Biochemist: The target is a bacterial DUF4177 domain-containing protein: MHDICVPIPHFKDNEIAEVEIKIGDKRSSFNFRVESFSWEFSDSDFSEVPIEQKIAHLRNNIESYDKGWELVQIFTPPQGSKYIQVLFRQRKLKE

The starting binder is a nanobody, numbered sequentially along its chain: EVQLLESGGGLVQPGGSLRLSCAASGRTNTIFSMAWFRQAPGKERELVSEIYPLDYTKYADSVKGRFTISRDNSKNTLYLQMNSLKPEDTAVYYCNAISYYPRHSSRYWGQGTLVTVSS

A model of the two together, with the target as the first chain:
């Protein structure tokens, strides 16, 4: 059995990518979105926030995200990035 | 939106103790950190202590060893235990929360509770 990996085209944070996969007569439809969560906590009144606290906050954001969306991937933020990006997927139900 | 309500202020003698409480309500799941600030008459508001995820805490040098910040997540309540109080601790104490949303952050303040340390 082989899986196919196709890159998702570049799109903006507030956009939803709609994807339909057809294999033979079977069709599957998904929505994808990228959410940007805070990764720089410059409003804190103490020195630089430790990495463990940043990860804990990210986990909370993901766990409290809309349950209709499932986690696909967390992208490694570039050094110094204000945000960490997360790819979510939602299966579309056909009527 | 997050709402904060402080309580527990009052008059206390030097060397005494007092425990402040701050009840949080609303969208408390967005809170990154909570803190106590204080402002004495005629002075700038100053940070006293802050608590971060996983109960990582920090203190201003002026209160280390005397004050303890803590919280009860089941009650969404922040505490400040103040021991060995001095006249210079007299101030209005404010609860503060910082929430981070996908594209912005917000800082929320309570109304304040007065602590007077006087002989």
């Amino acid at each position: 059995m082989h899986d196919i990996c196709v890159p998702i085209p570049h799109f903006k944070d507030n956009e939803i990518a709609e994807v339909e996969i057809k294999i033979g007569d079977k069709r599957s439809s998904f929505n994808f979105r990228v959410e940007s969560f805070s990764w720089e906590f410059s409003d804190s009144d103490f020195s630089e926030v430790p990495i463990e606290q940043k990860i804990a906050h990210l986990r909370n954001n993901i766990e409290s995200y809309d349950k209709g969306w499932e986690l696909v991937q967390i992208f490694t933020p570039p050094q110094g990035s204000k945000y960490i990006q997360v790819l979510f997927r939602q299966r579309k139900l056909k009527e | 939106e997050v709402q904060l309500l402080e309580s527990g202020g009052g008059l206390v003698q030097p060397g005494g103790s007092l425990r402040l409480s701050c009840a949080a309500s609303g969208r408390t799941n967005t809170i990154f950190s909570m803190a106590w600030f204080r402002q004495a008459p005629g002075k700038e508001r100053e940070l006293v202590s802050e608590i971060y995820p996983l109960d990582y805490t920090k203190y201003a040098d002026s209160v280390k060893g005397r004050f303890t910040i803590s919280r009860d997540n089941s009650k969404n309540t922040l505490y400040l235990q103040m021991n060995s109080l001095k006249p210079e601790d007299t101030a209005v104490y404010y609860c503060n929360a910082i929430s981070y949303y996908p594209r912005h952050s917000s800082r929320y303040w309570g109304q304040g509770t007065l602590v007077t340390v006087s002989s």

Where does it sit?

Structural biologist: On a site combining a target helix (Q53, A56, H57, N61, S64), a strand (E35 to S38) and a loop with both hydrophobic and acidic residues (F41, D43, D45, F46, V49). All structures and binding outcomes here come from computation, and none from experiment. Each candidate is compared with the reference, the best design so far.

Biochemist: What happens with E50Q in CDR2 and Y100W in CDR3?

Structural biologist: Predicted binding is reduced. Q50 removes a negative charge near target D45, and W100 reaches target H57, but the tyrosine's hydrogen bond to the target D43 backbone disappears. So do binder S105's hydrogen bond to D43 and binder R107's salt bridge to D45. Those losses may outweigh the relieved repulsion.

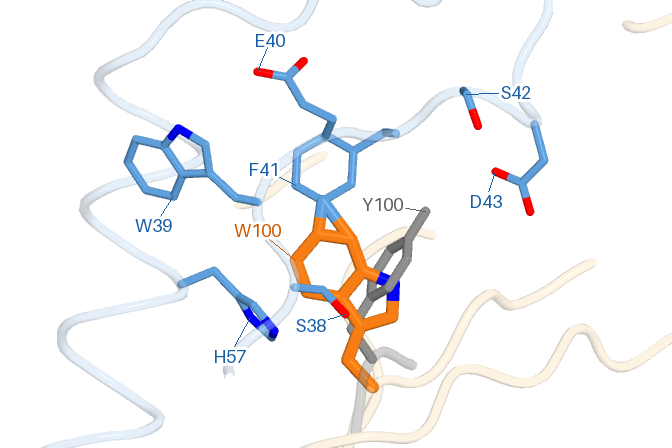
Y100W near target S38, F41, D43 and H57, with the old side chain gray, the new one orange and target residues blue. The close-ups each come from a single predicted structure, whose polar contacts are dashed; a bond that most other predictions lack is treated as absent in the text.

Biochemist: And P102D with R107K, both in CDR3?

Structural biologist: That is strongly disfavored by the calculation. P102 only grazes the target strand, while R107 holds target D43 and D45. The candidate cannot be placed reliably, so explanations are tentative: aspartate might be repelled by target E35, and lysine offers fewer hydrogen-bonding groups than arginine.

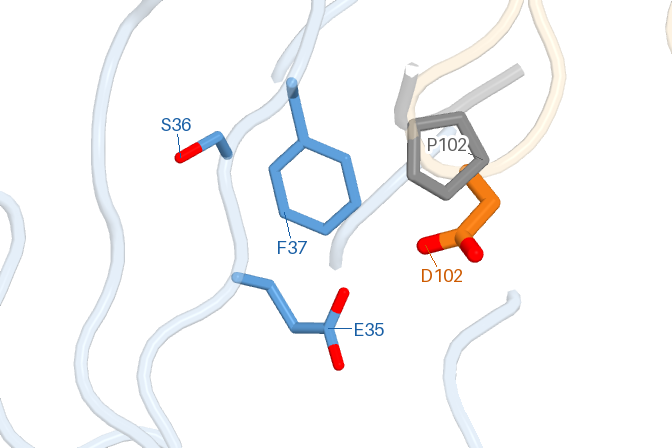
P102D beside target E35, S36 and F37.

Biochemist: How about F32L, Y56D and P102L, one in each CDR?

Structural biologist: This candidate comes out ahead in the prediction and becomes the reference. L102 rests against target E35, F37 and Y65 and forms a backbone-to-backbone hydrogen bond with target S38. Unlike proline, leucine has a backbone NH to donate, which plausibly suits an exposed strand. L32 keeps target F41 and H57 but loses V49, and D56 trades packing for a hydrogen bond to target Q53. Binder Y100's backbone also gains bonds to target H57 and N61. The replacements share the credit.

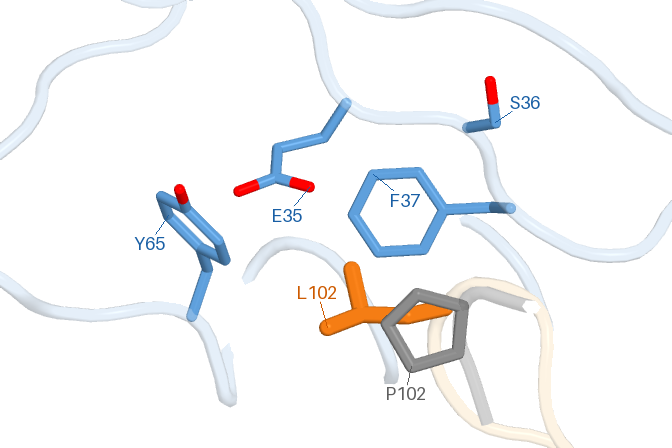
P102L beside target E35, S36, F37 and Y65.

Biochemist: What about L54Y in CDR2 and R103Y in CDR3?

Structural biologist: It is expected to be a weaker binder. Y54 still lies against the target helix. Y103 keeps contact with target Y83 but gives up arginine's salt bridge to target D13 and hydrogen bond to S36, the likelier cost.

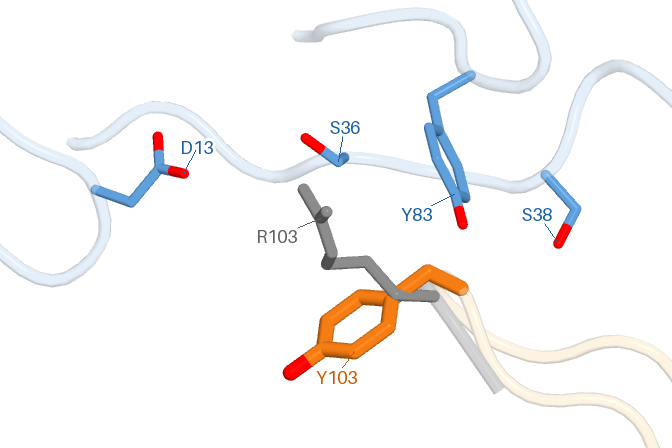
R103Y among target D13, S36 and Y83.

Biochemist: Suppose I31L and L32M in CDR1 come with Y52W in CDR2.

Structural biologist: Predicted binding is essentially unchanged, so the reference stays. Position 31 remains peripheral, M32 adds target V49 and Q53, and W52 adds target F46 and V49. Larger side chains seem to fit here, but more contact brings no clear gain.

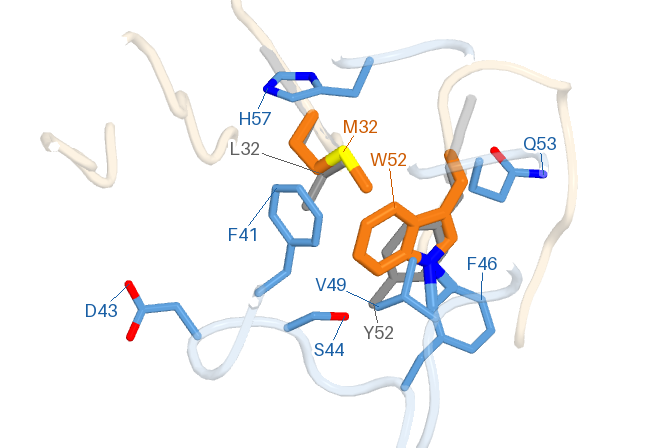
Y52W and L32M near target F41, F46, V49, Q53 and H57.

Biochemist: How do Y100F and L102S fare in CDR3?

Structural biologist: They come out far behind in the prediction, with no trustworthy bound arrangement. Phenylalanine keeps the ring that meets target S38, F41 and H57, dropping only the hydroxyl. Serine removes the hydrophobic bulk against target F37 and Y65, which I suspect matters more, though neither change is isolated.

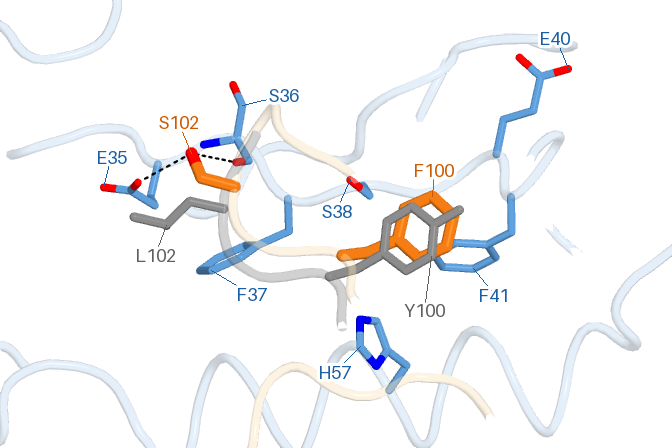
Y100F and L102S near target F37, S38, F41 and H57.

Biochemist: And K58L in CDR2 with Y100W?

Structural biologist: Predicted binding is reduced. L58 loses lysine's contact with target F46, and the nanobody shifts. W100 reaches target W39, E40 and K54 but loses F41 and its backbone bond to N61, while binder N29 and Y101 lose their bonds to target S64. Both W100 candidates fall behind, suggesting that the larger ring disturbs neighboring contacts.

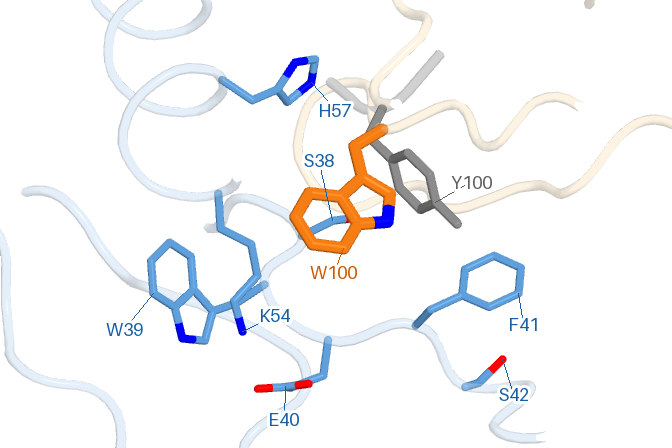
Y100W among target S38, W39, E40, K54 and H57.

Biochemist: What of L32S in CDR1 and L102H in CDR3?

Structural biologist: The calculation disfavors them heavily and finds no dependable placement. The reference sets one leucine against target F41 and H57 and the other against target F37 and Y65. More polar side chains probably serve those aromatic patches poorly.

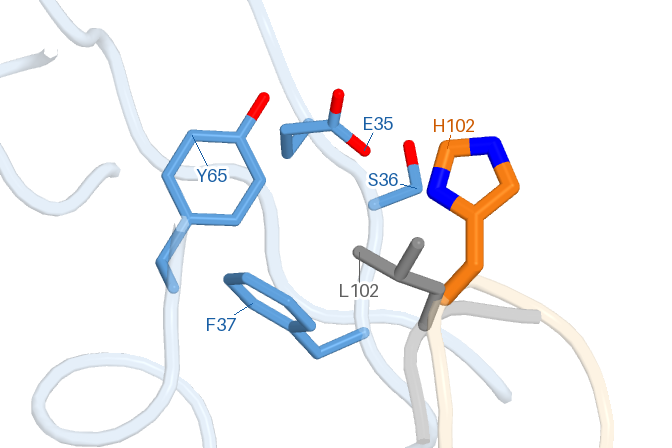
L102H beside target E35, F37 and Y65.

Biochemist: What follows from N29E in CDR1 and H104Y in CDR3?

Structural biologist: Predicted binding is about the same, and neither is kept. E29 touches target S64 without asparagine's hydrogen bond, and position 104 only brushes target S38 either way. Both positions appear tolerant.

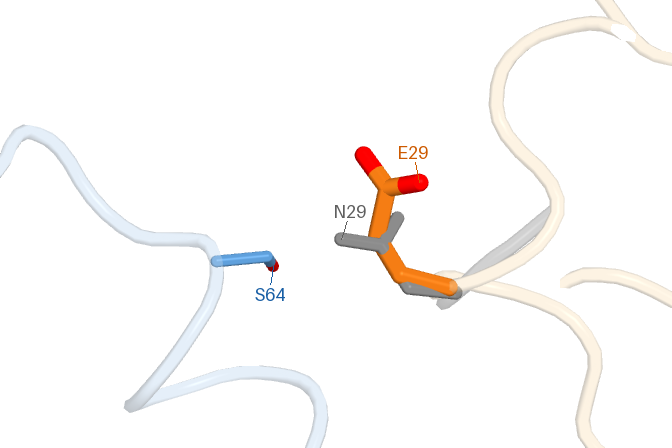
N29E beside target S64.

Biochemist: And S33V in CDR1 with H104D?

Structural biologist: Predicted binding is improved, making this the reference. S33 has no consistent partner, whereas V33 meets target F46, as binder I98 now does too. Binder L54 gains a backbone hydrogen bond to target Q53. Since D104 stays peripheral, hydrophobic cover for F46 is the more plausible explanation.

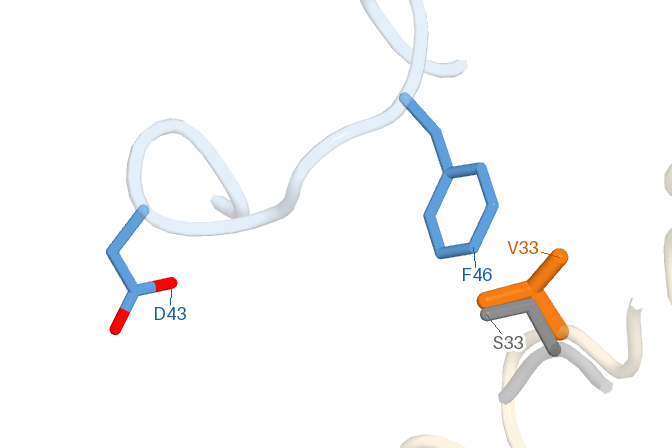
S33V near target D43 and F46.

Biochemist: What if L32F is paired with L102G?

Structural biologist: That is expected to be a much weaker binder. F32 regains target V49, but binder Y52 and L54 lose target Q53. G102 retains the backbone bonds to target S38 while losing the packing against E35, F37 and Y65. This suggests that backbone pairing alone is insufficient, though F32 may contribute to the drop.

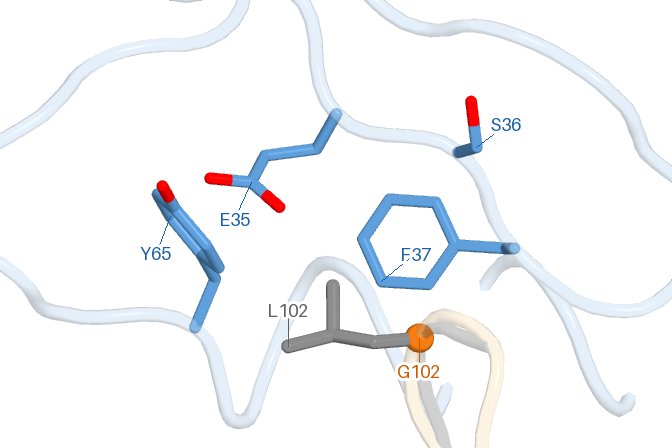
L102G beside target E35, F37 and Y65.

Biochemist: How does V33N with R103W compare?

Structural biologist: Predicted binding is sharply reduced. N33 loses target F46. W103 lies against target S36 and Y83 but lacks the salt bridge to D13 and hydrogen bond to S36, and CDR2 loses contacts with target Q53. As with Y103, a ring seems a poor substitute for arginine's polar interactions.

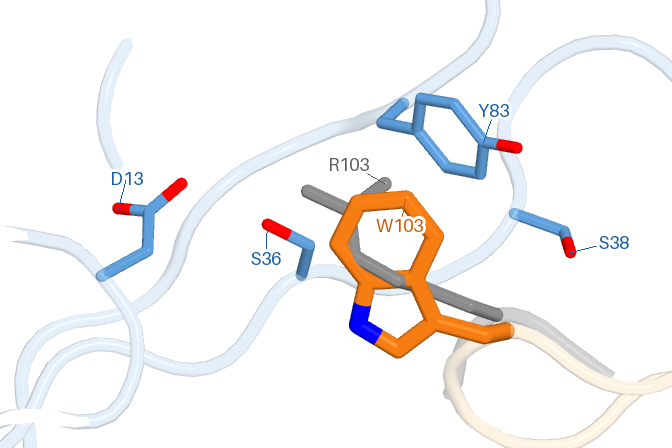
R103W among target D13, S36 and Y83.

Biochemist: What about L54F in CDR2 and I98P in CDR3?

Structural biologist: They are strongly disfavored by the calculation, leaving the binding position uncertain. In the reference, L54 fits against target E52, Q53 and A56, and I98 against target F46. The ring might crowd the helix, or proline might distort the base of CDR3.

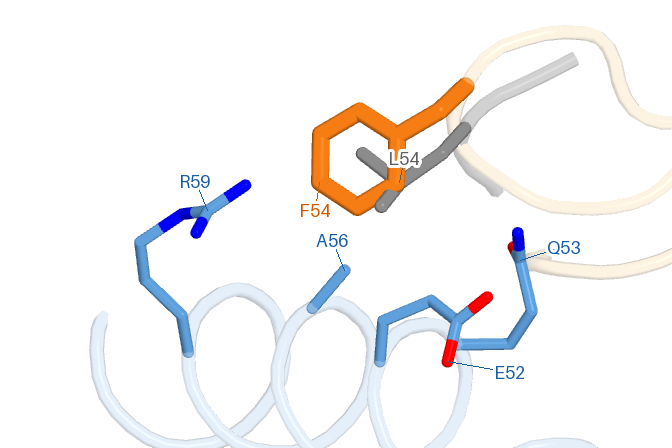
L54F near target E52, Q53 and A56, with the variant overlaid on the earlier design's pose.

Biochemist: And T30L in CDR1, together with Y100R and R107P in CDR3?

Structural biologist: This candidate comes out well behind in the prediction, without a credible complex. T30 is marginal in the reference, but the other replacements remove the aromatic ring against target F41 and the charge paired with target D45. Either loss could be responsible, as could proline's constraint on the loop.

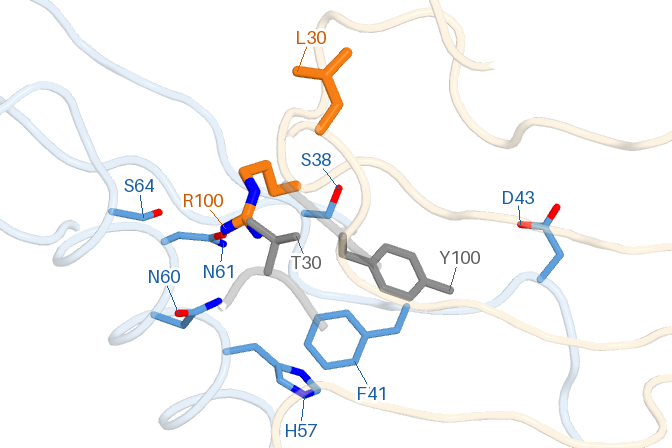
Y100R and T30L near target F41, H57, N61 and S64.

Biochemist: How do L32V and L102Q do?

Structural biologist: Predicted binding is greatly reduced, and no reliable pose emerges. Valine is hydrophobic but may be too short to reach target F41 and H57. Glutamine has the length, but brings a polar amide toward target F37 and Y65.

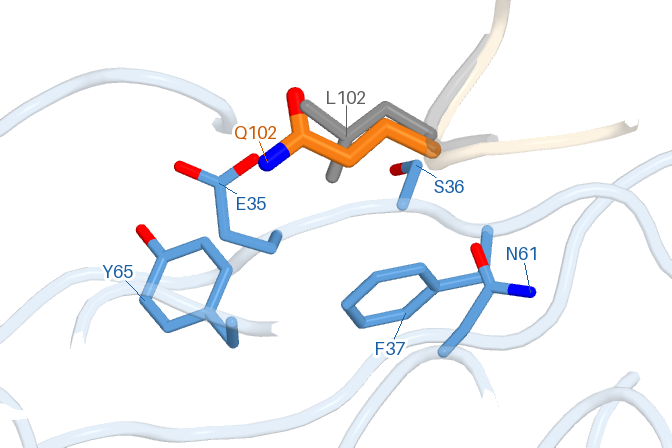
L102Q near target E35, F37 and Y65.

Biochemist: What happens with I98V and S99E in CDR3?

Structural biologist: The pair is favored by the calculation and becomes the reference. V98 keeps target F46, and position 99 has no stable target contact before or after, so direct contacts don't explain the gain. Elsewhere, binder L32 reaches target V49, while binder T30 and the L102 backbone engage target N61, perhaps because the loops settle differently.

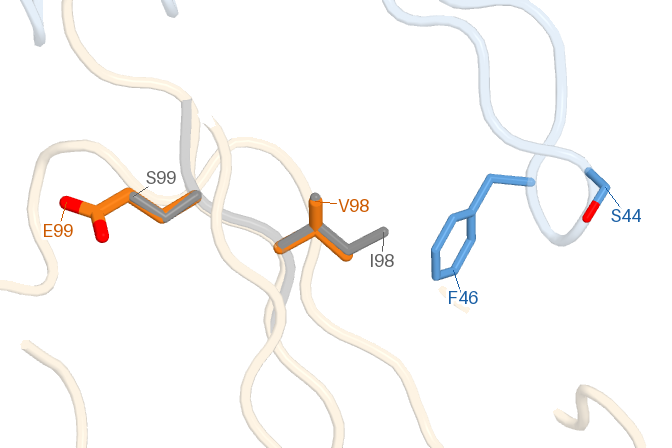
I98V and S99E near target S44 and F46.

Biochemist: And Y52S with L54I in CDR2?

Structural biologist: They fall far behind in the prediction. S52 touches target F46 instead of V49 and Q53. I54 only skims the target, losing leucine's fit against E52, Q53 and A56 and its backbone bond to Q53. New CDR1 contacts with target N60 and S64 apparently cannot compensate.

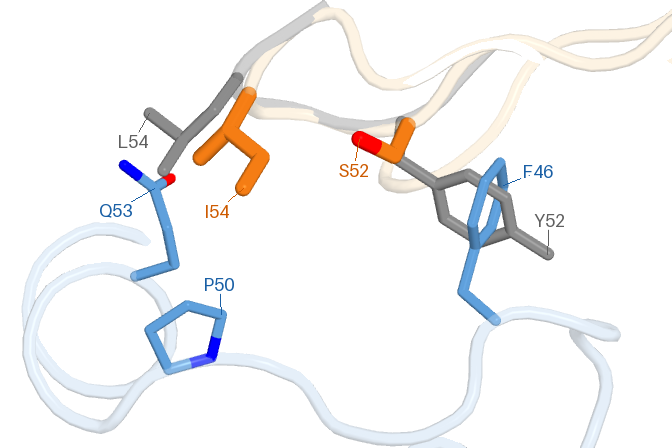
L54I and Y52S near target F46, P50 and Q53, with the old binder overlaid on the new pose.

Biochemist: What about I31Y and L32S in CDR1?

Structural biologist: That is expected to be a far weaker binder, with no convincing placement. I31 hardly meets target H57, whereas L32 contacts target F41, V49 and H57. Serine probably leaves that patch uncovered, consistent with the earlier S32 candidate, although Y31 may also interfere.

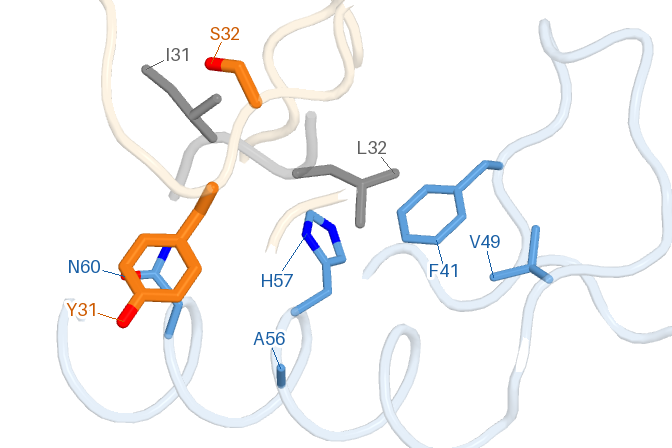
I31Y and L32S near target F41, V49 and H57.

Biochemist: Which design is best overall?

Structural biologist: The one carrying F32L, S33V, Y56D, I98V, S99E, P102L and H104D. It comes out far ahead of the start in the prediction, with a confidently modelled interface. Its sequence is: EVQLLESGGGLVQPGGSLRLSCAASGRTNTILVMAWFRQAPGKERELVSEIYPLDDTKYADSVKGRFTISRDNSKNTLYLQMNSLKPEDTAVYYCNAVEYYLRDSSRYWGQGTLVTVSS

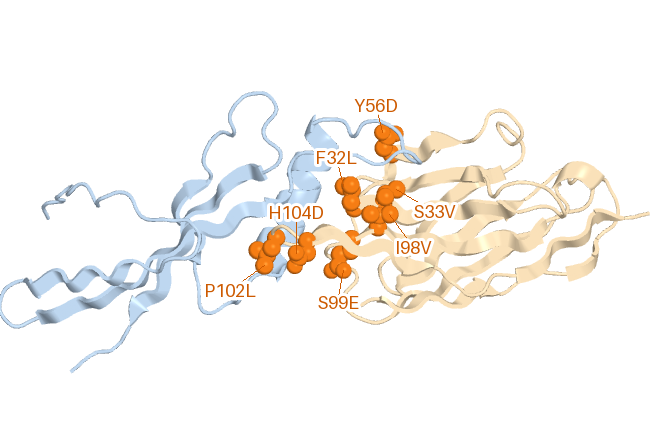
The whole final complex, with the target pale blue, the binder pale orange and side chains that differ from the start as orange spheres.

Biochemist: So what does this target want from a binder?

Structural biologist: The predictions favor hydrophobic side chains on its aromatic patches. That means leucine at binder position 102, against target F37 and Y65 with its backbone paired to S38, and leucine or methionine at 32, against target F41 and H57. Valines at 33 and 98 cover target F46, and tyrosine at 100 meets target F41. In CDR2, an aromatic at 52 and leucine at 54 hold the helix around target Q53.

They also favor arginines facing the target's acidic residues: binder R103 for D13, and binder R107 for D43 and D45. Binder positions 29 and 104 look more permissive.

The calculation disfavors candidates with small or polar residues at 32 or 102, tryptophan at 100, aromatics at 103 or proline at 98 or 107. Because replacements always come in combination, these individual preferences remain inferences.